User: A tryptophan sits on one strand of my target, near an aspartate and a valine. The protein is the bacterial ribosomal silencing factor RsfS, and I have an 87-residue minibinder for it.

Target: MTPKKLARTAGNLALEKNGFDVFLLDIRKLSDMANYFVICSGSVDIHIKAIADNIIEGLKKKDVRAWHIEGYKNLQWVLLDYVSVVVHIFQPQIRSYYSLEKLWGDAPLEKLG

Starting binder: MKKVKSEPDKMLLPLNIIAYAVDLDDGDILLVLYDPKTDEVEIEVVPPDEPDNPEEVEFEELSDELKEKVLEYVERAKRYYEERKKR

Predicted starting complex, target first:
Amino acid sequence: MTPKKLARTAGNLALEKNGFDVFLLDIRKLSDMANYFVICSGSVDIHIKAIADNIIEGLKKKDVRAWHIEGYKNLQWVLLDYVSVVVHIFQPQIRSYYSLEKLWGDAPLEKLG
Amino acid sequence: MKKVKSEPDKMLLPLNIIAYAVDLDDGDILLVLYDPKTDEVEIEVVPPDEPDNPEEVEFEELSDELKEKVLEYVERAKRYYEERKKR
């Protein structure tokens, strides 16, 4: 599975569980560690869990496993690291706290939903 | 200055930046940004009601407790970067 197809699949899996503000960021010109970020929001901890679990399970069915998972205990900000693709799932208040638009720079982005 | 309330959230940002964000006991957010290519650390305090106005803080200005946490986060970032490179 190509990095872009992986990123799009993860984003669509987030949408299946009503993830919102789902973006695909092309970071290939900005990073040598990853090709794409997938950024999405969930409303509360159990919603974030549902989104993360659907991404993990849906990709696992395609023989794709996360290399590293962070934040799954607290479910306020979950990082799923698929190496070529990194998925960020967070609550909206966390998104505004960190001024994430400034941190993402001018990466080309596509809104999936 | 302040005390850390919890475990930090980890982020991977563009330009290979590894960041840790954590709530302080006064409601501010401590943001520690590590650049593994330059081995540089940037420390910011972000007020939650003014997230566009982070204040950069020098390491030497931090309390001993926060200095220890920043060093811990930097070591975690270095380990994460090195393990990730093997993949």
């Amino acid at each position: 599975m190509t990095p872009k197809k992986l990123a799009r699949t993860a984003g669509n899996l987030a949408l299946e569980k009503n993830g919102f503000d789902v973006f695909l960021l092309d970071i290939r010109k900005l990073s040598d560690m990853a090709n794409y970020f997938v950024i999405c929001s969930g409303s509360v901890d159990i919603h974030i869990k549902a989104i993360a679990d659907n991404i993990i399970e849906g990709l696992k069915k395609k023989d794709v496993r996360a290399w590293h998972i962070e934040g799954y205990k607290n479910l306020q900000w979950v990082l799923l690291d698929y190496v070529s693709v990194v998925v960020h799932i967070f609550q909206p208040q966390i998104r505004s706290y960190y001024s994430l638009e400034k941190l993402w720079g001018d990466a080309p982005l596509e809104k999936l939903g | 200055m302040k005390k850390v309330k919890s475990e930090p959230d980890k982020m991977l940002l563009p330009l290979n930046i590894i960041a840790y964000a954590v709530d302080l006991d006064d409601g501010d957010i401590l943001l520690v940004l590590y650049d593994p290519k330059t081995d540089e650390v940037e420390i910011e305090v972000v007020p939650p009601d003014e997230p566009d106005n982070p204040e950069e803080v020098e390491f030497e200005e931090l309390s001993d407790e926060l200095k220890e946490k920043v060093l811990e986060y930097v070591e975690r970032a270095k380990r994460y970067y090195e393990e990730r490179k093997k993949r």

Expert: That is the target's Trp67, which meets the end of the binder's helix. Every structure and binding outcome here is a computer prediction, not a measurement. Your starting design is the initial baseline.

User: Is Leu33Phe+Asn53Asp worth pursuing for binding?

Expert: Not for binding, which is predicted to be unchanged. Neither the strand position nor the loop position holds a steady contact with the target, before or after.

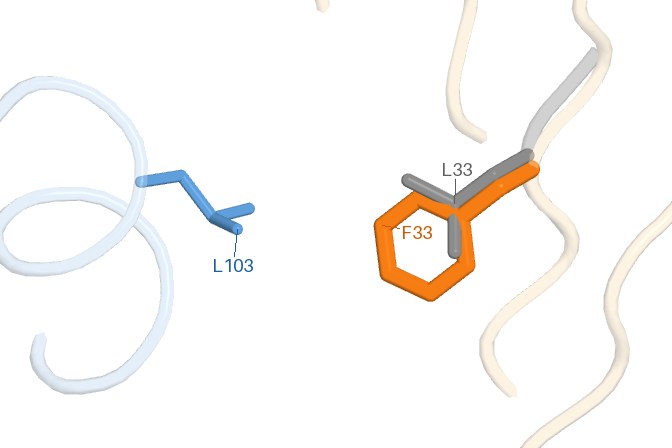
Leu33Phe near the target's Leu103, with the old side chain gray, the new one orange and target residues blue. Dashes in these pictures mark polar contacts in a single prediction; only those that persist from model to model count as bonds in the text.

User: Does Leu13Arg bind less well than the baseline?

Expert: Yes, less well in the prediction. Arginine still reaches the target's Leu103, but the backbone hydrogen bond from binder Leu15 to target Leu30 disappears. A charge probably suits this greasy patch poorly.

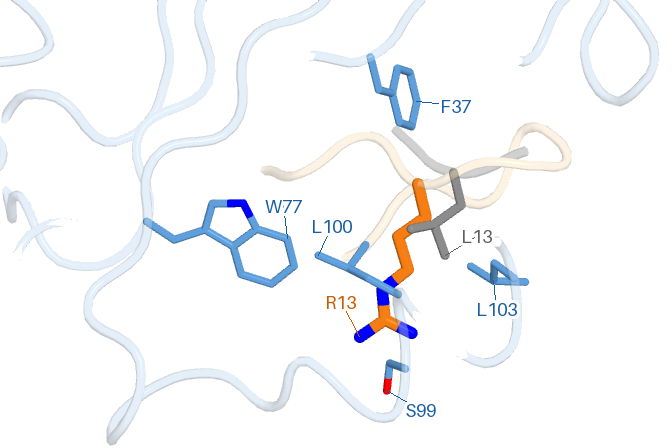
Leu13Arg with the target's Phe37, Trp77, Leu100 and Leu103.

User: Would I regret ordering Val46Ile?

Expert: Not really; predicted binding is unchanged. This strand valine only grazes the target's Tyr97, and isoleucine finds no lasting contact.

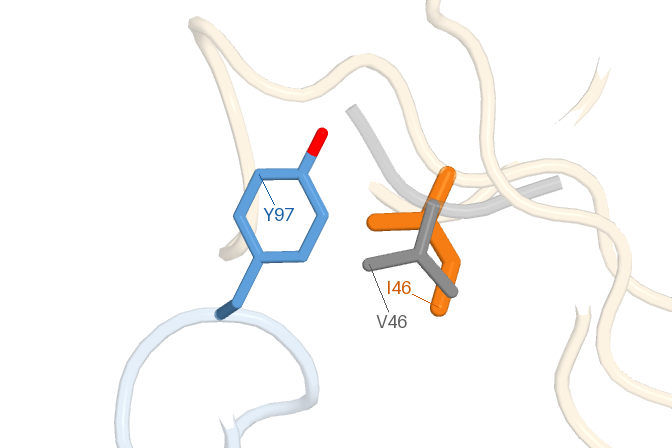
Val46Ile beside the target's Tyr97.

User: If the baseline acquires Val22Leu, which way does binding move?

Expert: Probably nowhere; the prediction stays flat. Neither side chain engages the target from this strand position.

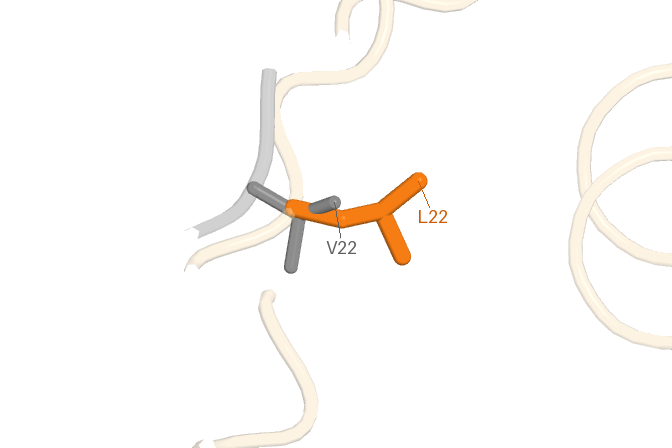
Val22Leu, with no target residue near enough to draw.

User: Does Tyr80Lys lose affinity?

Expert: Yes, predicted affinity falls sharply. From the binder's helix, tyrosine lies against the target's Trp67 and His68 and hydrogen-bonds to its Asp81. Lysine yields no reliable pose, suggesting that a charge able to pair with aspartate cannot substitute for the ring and hydroxyl.

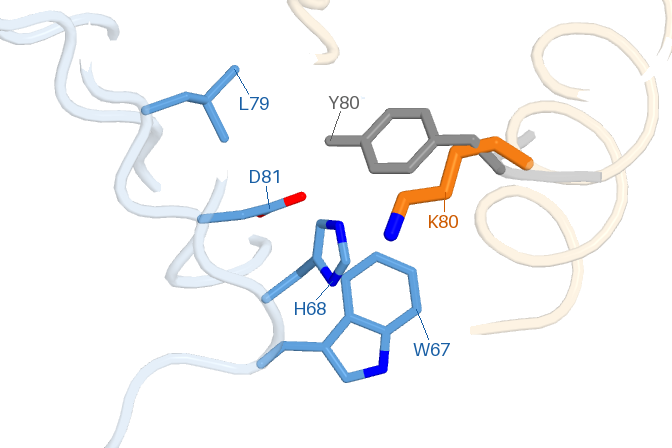
Tyr80Lys with the target's Trp67, His68, Leu79 and Asp81.

User: Is Asn16Val a gain-of-affinity replacement?

Expert: No, it reduces predicted affinity. This strand asparagine hydrogen-bonds along the target's loop from Ser31 to Met33. Valine's side chain cannot make such bonds, which may be why the complex becomes uncertain.

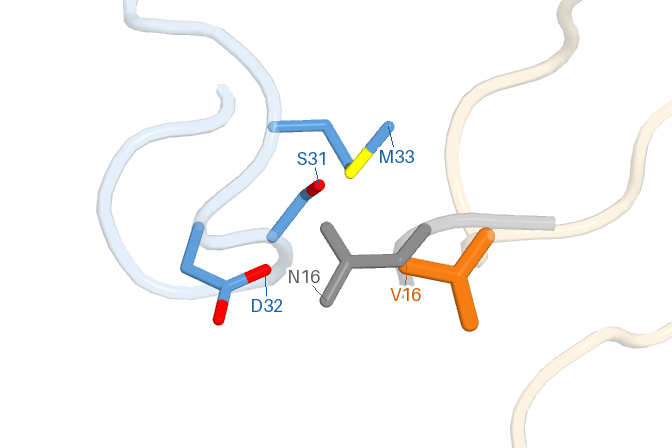
Asn16Val against the target's Ser31, Asp32 and Met33.

User: Is Pro48Leu worth pursuing?

Expert: Not for binding; the prediction is about the same. The loop proline rests against the target's Tyr97 and leucine does not, so that contact looks dispensable.

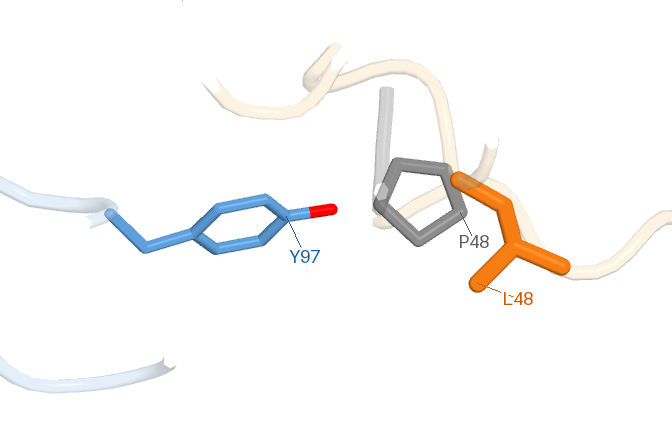
Pro48Leu near the target's Tyr97, with the old binder overlaid on the new pose.

User: Does Met11Ile+Tyr80Asn bind less well?

Expert: Yes, predicted binding is weaker, and the pose is unreliable. The flexible methionine on the binder's first strand fits against the target's Trp77 and Tyr98, and branched isoleucine may fit differently. Asparagine removes the ring beside target Trp67. Either replacement could be responsible.

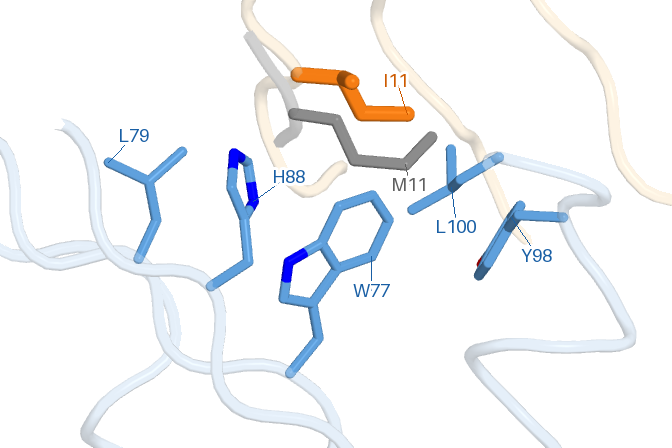
Met11Ile with the target's Trp77, Leu79, Tyr98 and Leu100.

User: Would I regret ordering Leu12Tyr+Arg87Tyr?

Expert: Probably; predicted binding gets worse. Binder Leu12 nestles among the target's Met33, Phe37 and Val86, whereas tyrosine meets target Trp77 in a shifted pose. The salt bridge from binder Lys10 to target Glu70 breaks. Binder Tyr87 keeps arginine's contacts with target Trp67 and Val83 and adds a hydrogen bond, so I suspect position 12, though this pair cannot establish that.

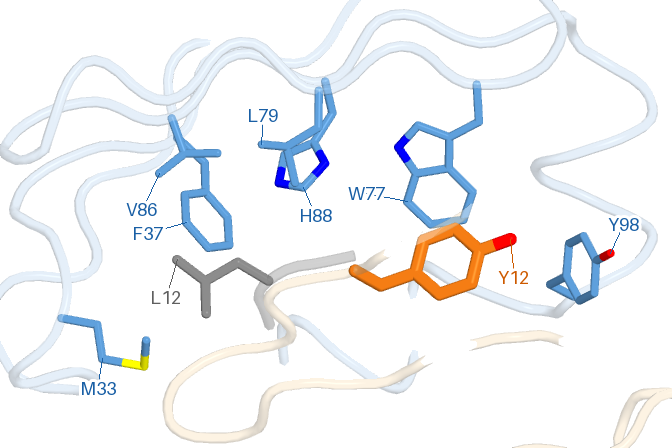
Leu12Tyr with the target's Met33, Phe37, Trp77 and Val86.

User: Which way would Leu13Phe move binding?

Expert: Downward, the prediction says. Phenylalanine gives up the target's Leu103 and only brushes its Phe37 and Leu100, while binder Leu12 and Pro14 also lose contacts. With arginine worse too, leucine's size and shape seem to matter as well as its greasiness.

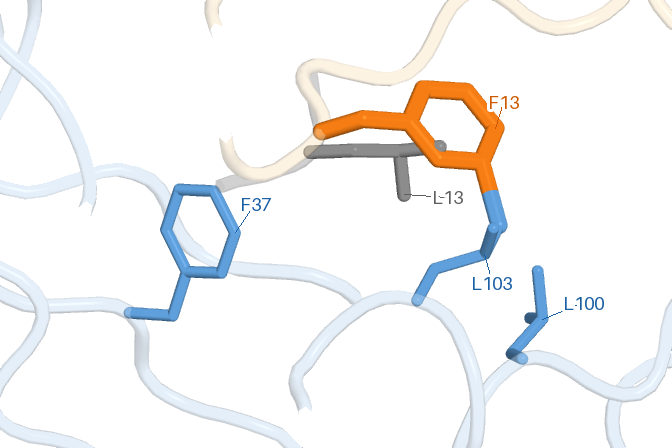
Leu13Phe with the target's Phe37, Leu100 and Leu103.

User: Does Arg87Phe lose affinity?

Expert: No, predicted affinity is preserved. At the binder's tail, phenylalanine covers the target's Trp67 and Val83 as arginine does, so the positive charge appears unnecessary.

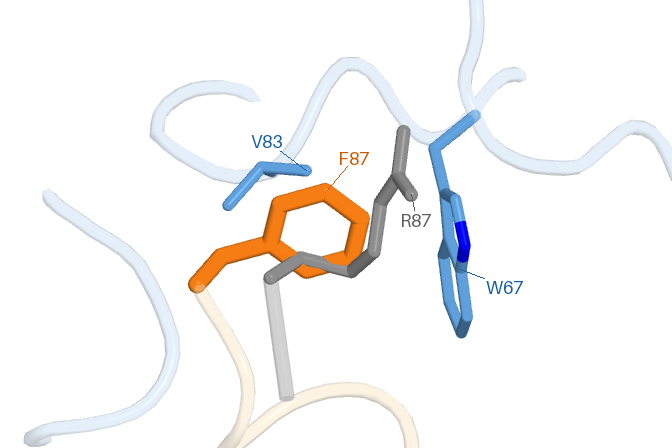
Arg87Phe beside the target's Trp67 and Val83.

User: Is Asp9Asn+Arg84His a gain of affinity?

Expert: Yes, predicted affinity improves, and this design becomes the baseline. Asparagine removes a strand charge while staying against the target's Trp77. On the helix, histidine keeps arginine's contacts with target Met33, Trp67 and Val83, trading the salt bridge to target Asp81 for a hydrogen bond. Binder Tyr81 gains a hydrogen bond to target Asp32. Neither replacement can be credited alone.

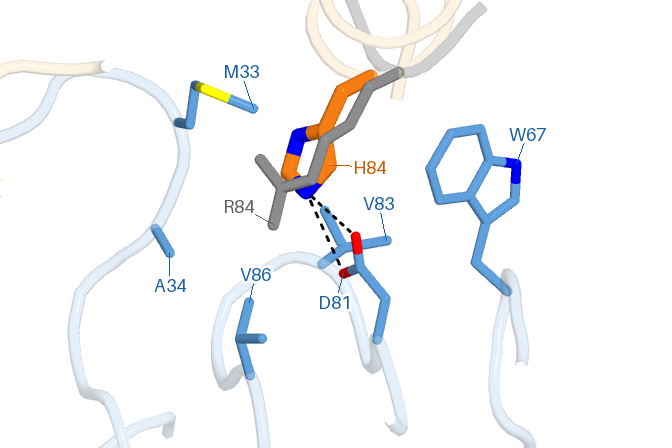
Arg84His with the target's Met33, Trp67, Asp81 and Val83.

User: Is Tyr81Phe+Arg87Glu worth pursuing?

Expert: No, predicted binding is far worse, with no dependable pose. Phenylalanine lacks the hydroxyl that bonds to the target's Asp32, and glutamate puts an acid by its Trp67 and Val83, where arginine or phenylalanine serves. Either or both could explain the drop.

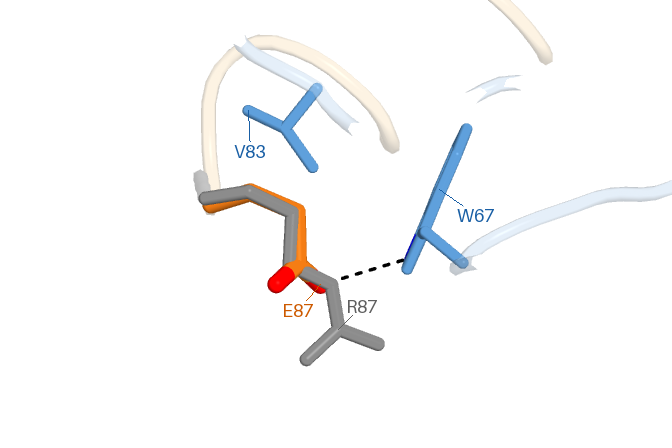
Arg87Glu beside the target's Trp67 and Val83.

User: Does Val46Asn+Glu58Lys bind less well?

Expert: No, it is predicted to bind about as well, so the baseline stays. Asparagine lacks valine's faint contact with the target's Tyr97, and loop position 58 makes no steady contact with either charge.

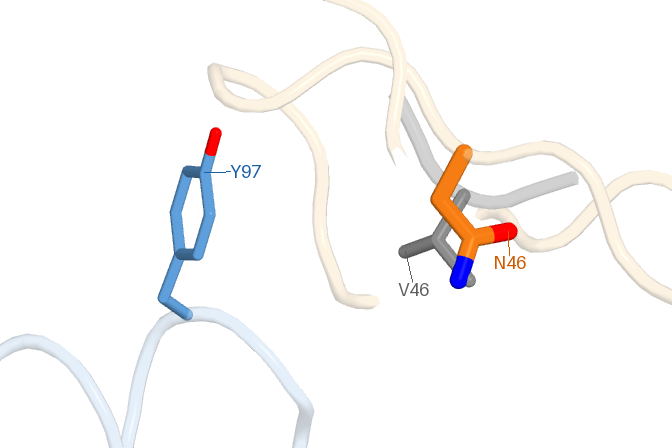
Val46Asn near the target's Tyr97.

User: Would I regret ordering Leu12Tyr alone?

Expert: Probably; predicted binding gets much worse, and no trustworthy pose emerges. This isolates the replacement, now on the updated baseline. The hydrophobic pocket formed by the target's Met33, Phe37 and Val86 likely cannot accommodate a larger ring with a polar tip.

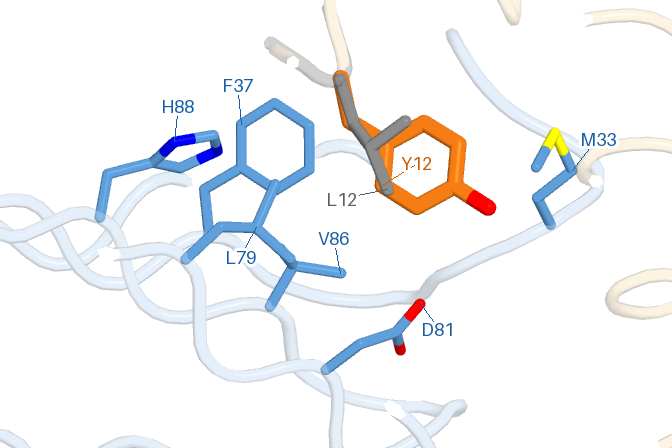
Leu12Tyr with the target's Met33, Phe37, Val86 and His88.

User: If the baseline acquires Leu15Lys, where does binding go?

Expert: Upward in the prediction, making this the new baseline. Leucine's packing and backbone hydrogen bond with the target's Leu30 give way to a glancing contact, so the benefit may be indirect. The strand preceding this loop seems to resettle: binder Lys10 forms a salt bridge with target Asp81, and binder Leu12 gains a backbone hydrogen bond with target Trp104 while leaving target Met33 and Val86.

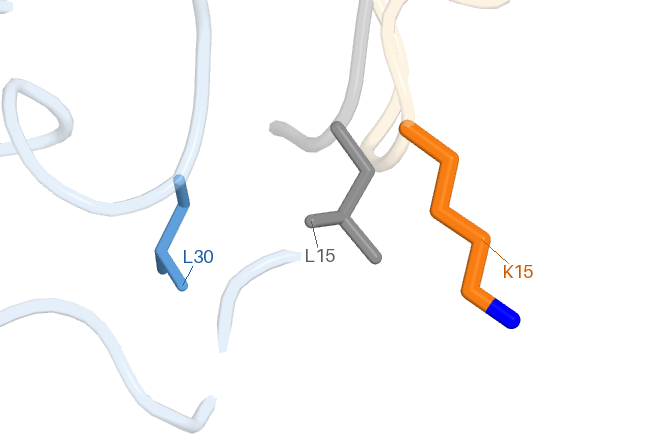
Leu15Lys beside the target's Leu30.

User: Does Glu83Pro+His84Asn lose affinity?

Expert: Yes, a great deal of predicted affinity. Proline loses glutamate's contact with the target's Trp67 and may distort the helix. Asparagine still touches that tryptophan but lacks histidine's packing and hydrogen bond with target Met33. Their separate effects are unknown.

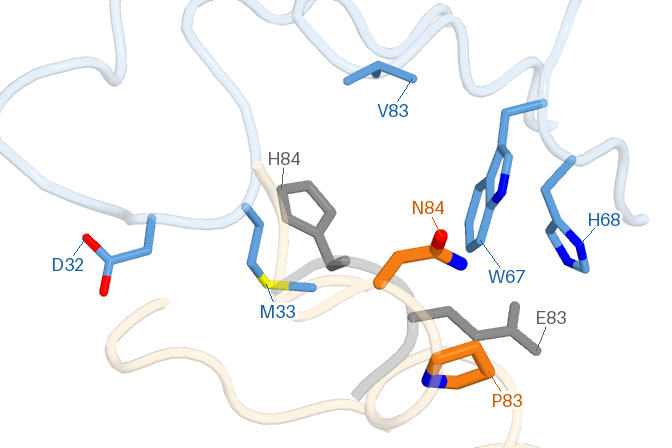
His84Asn+Glu83Pro with the target's Met33, Trp67 and Val83.

User: Is Pro14Glu+Ile29Ser a gain of affinity?

Expert: No, predicted affinity drops despite new hydrogen bonds. Glutamate keeps proline's contact with the target's Trp104 and bonds to the backbone of its Asp106 and Ala107, but sits close to that aspartate's like charge. Serine replaces a hydrophobic side chain against target Tyr97 and bonds to it and to target Tyr98. Repulsion or the cost of burying polar groups may outweigh the gains.

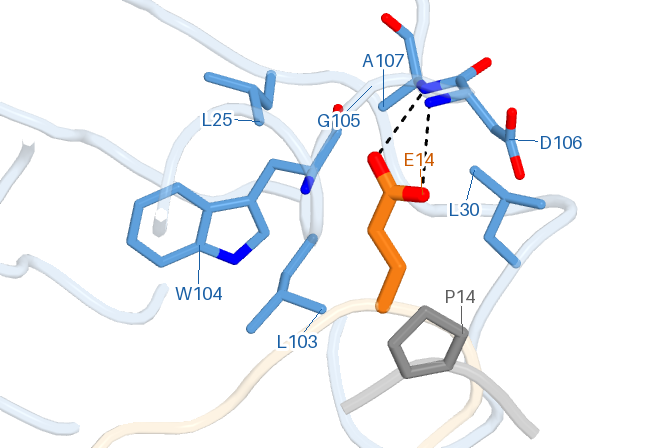
Pro14Glu with the target's Leu30, Trp104, Asp106 and Ala107.

User: Is Val46Asn alone worth pursuing?

Expert: Yes, predicted binding improves, and it joins the baseline. Asparagine only skims the target's Tyr97, like valine, so its own contacts do not explain the gain. Elsewhere, binder Leu12 regains target Met33 and binder Lys37 pairs with target Asp32, while some other contacts lapse. Its neutral result alongside Glu58Lys, before Leu15Lys, suggests that context matters.

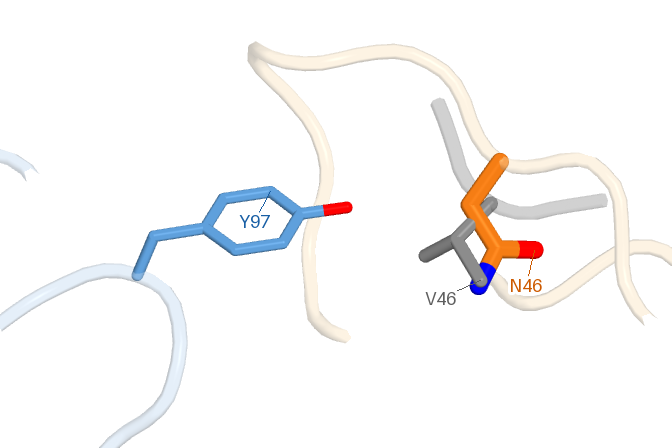
Val46Asn next to the target's Tyr97.

User: Which design is best overall?

Expert: The one carrying Asp9Asn+Leu15Lys+Val46Asn+Arg84His. It is predicted to bind far better than the start, with a confidently modelled interface.

Final binder: MKKVKSEPNKMLLPKNIIAYAVDLDDGDILLVLYDPKTDEVEIEVNPPDEPDNPEEVEFEELSDELKEKVLEYVERAKRYYEEHKKR

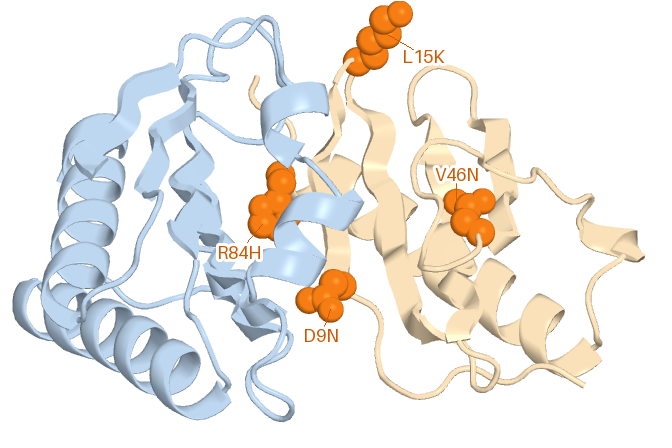
The final complex, target pale blue and binder pale orange, with side chains that differ from the start as orange spheres.

User: What does this target want from a binder?

Expert: The predictions favor a closely fitting hydrophobic strand. Binder Met11 lies against target Trp77, Tyr98 and Leu100, Leu12 against target Met33 and Phe37, and Pro14 against target Leu103 and Trp104. Leucine is preferred at binder position 13 too, although it has no steady contact in the final model.

They also favor hydrogen bonds from binder Asn16 and Tyr81 to target Asp32, and from binder Tyr80 to target Asp81, with the rings of binder Tyr80 and His84 against target Trp67 and Met33. Binder Lys10 and Lys37 pair with those aspartates. Lysine at binder position 15 and asparagine at 46 seem to help indirectly, while support for Asn9 and His84 comes only as a pair.

They disfavor aromatic rings at binder positions 12 and 13, arginine at 13, valine at 16 and lysine at 80. Evidence from paired replacements also cautions against proline in the helix and acids at binder positions 14 and 87.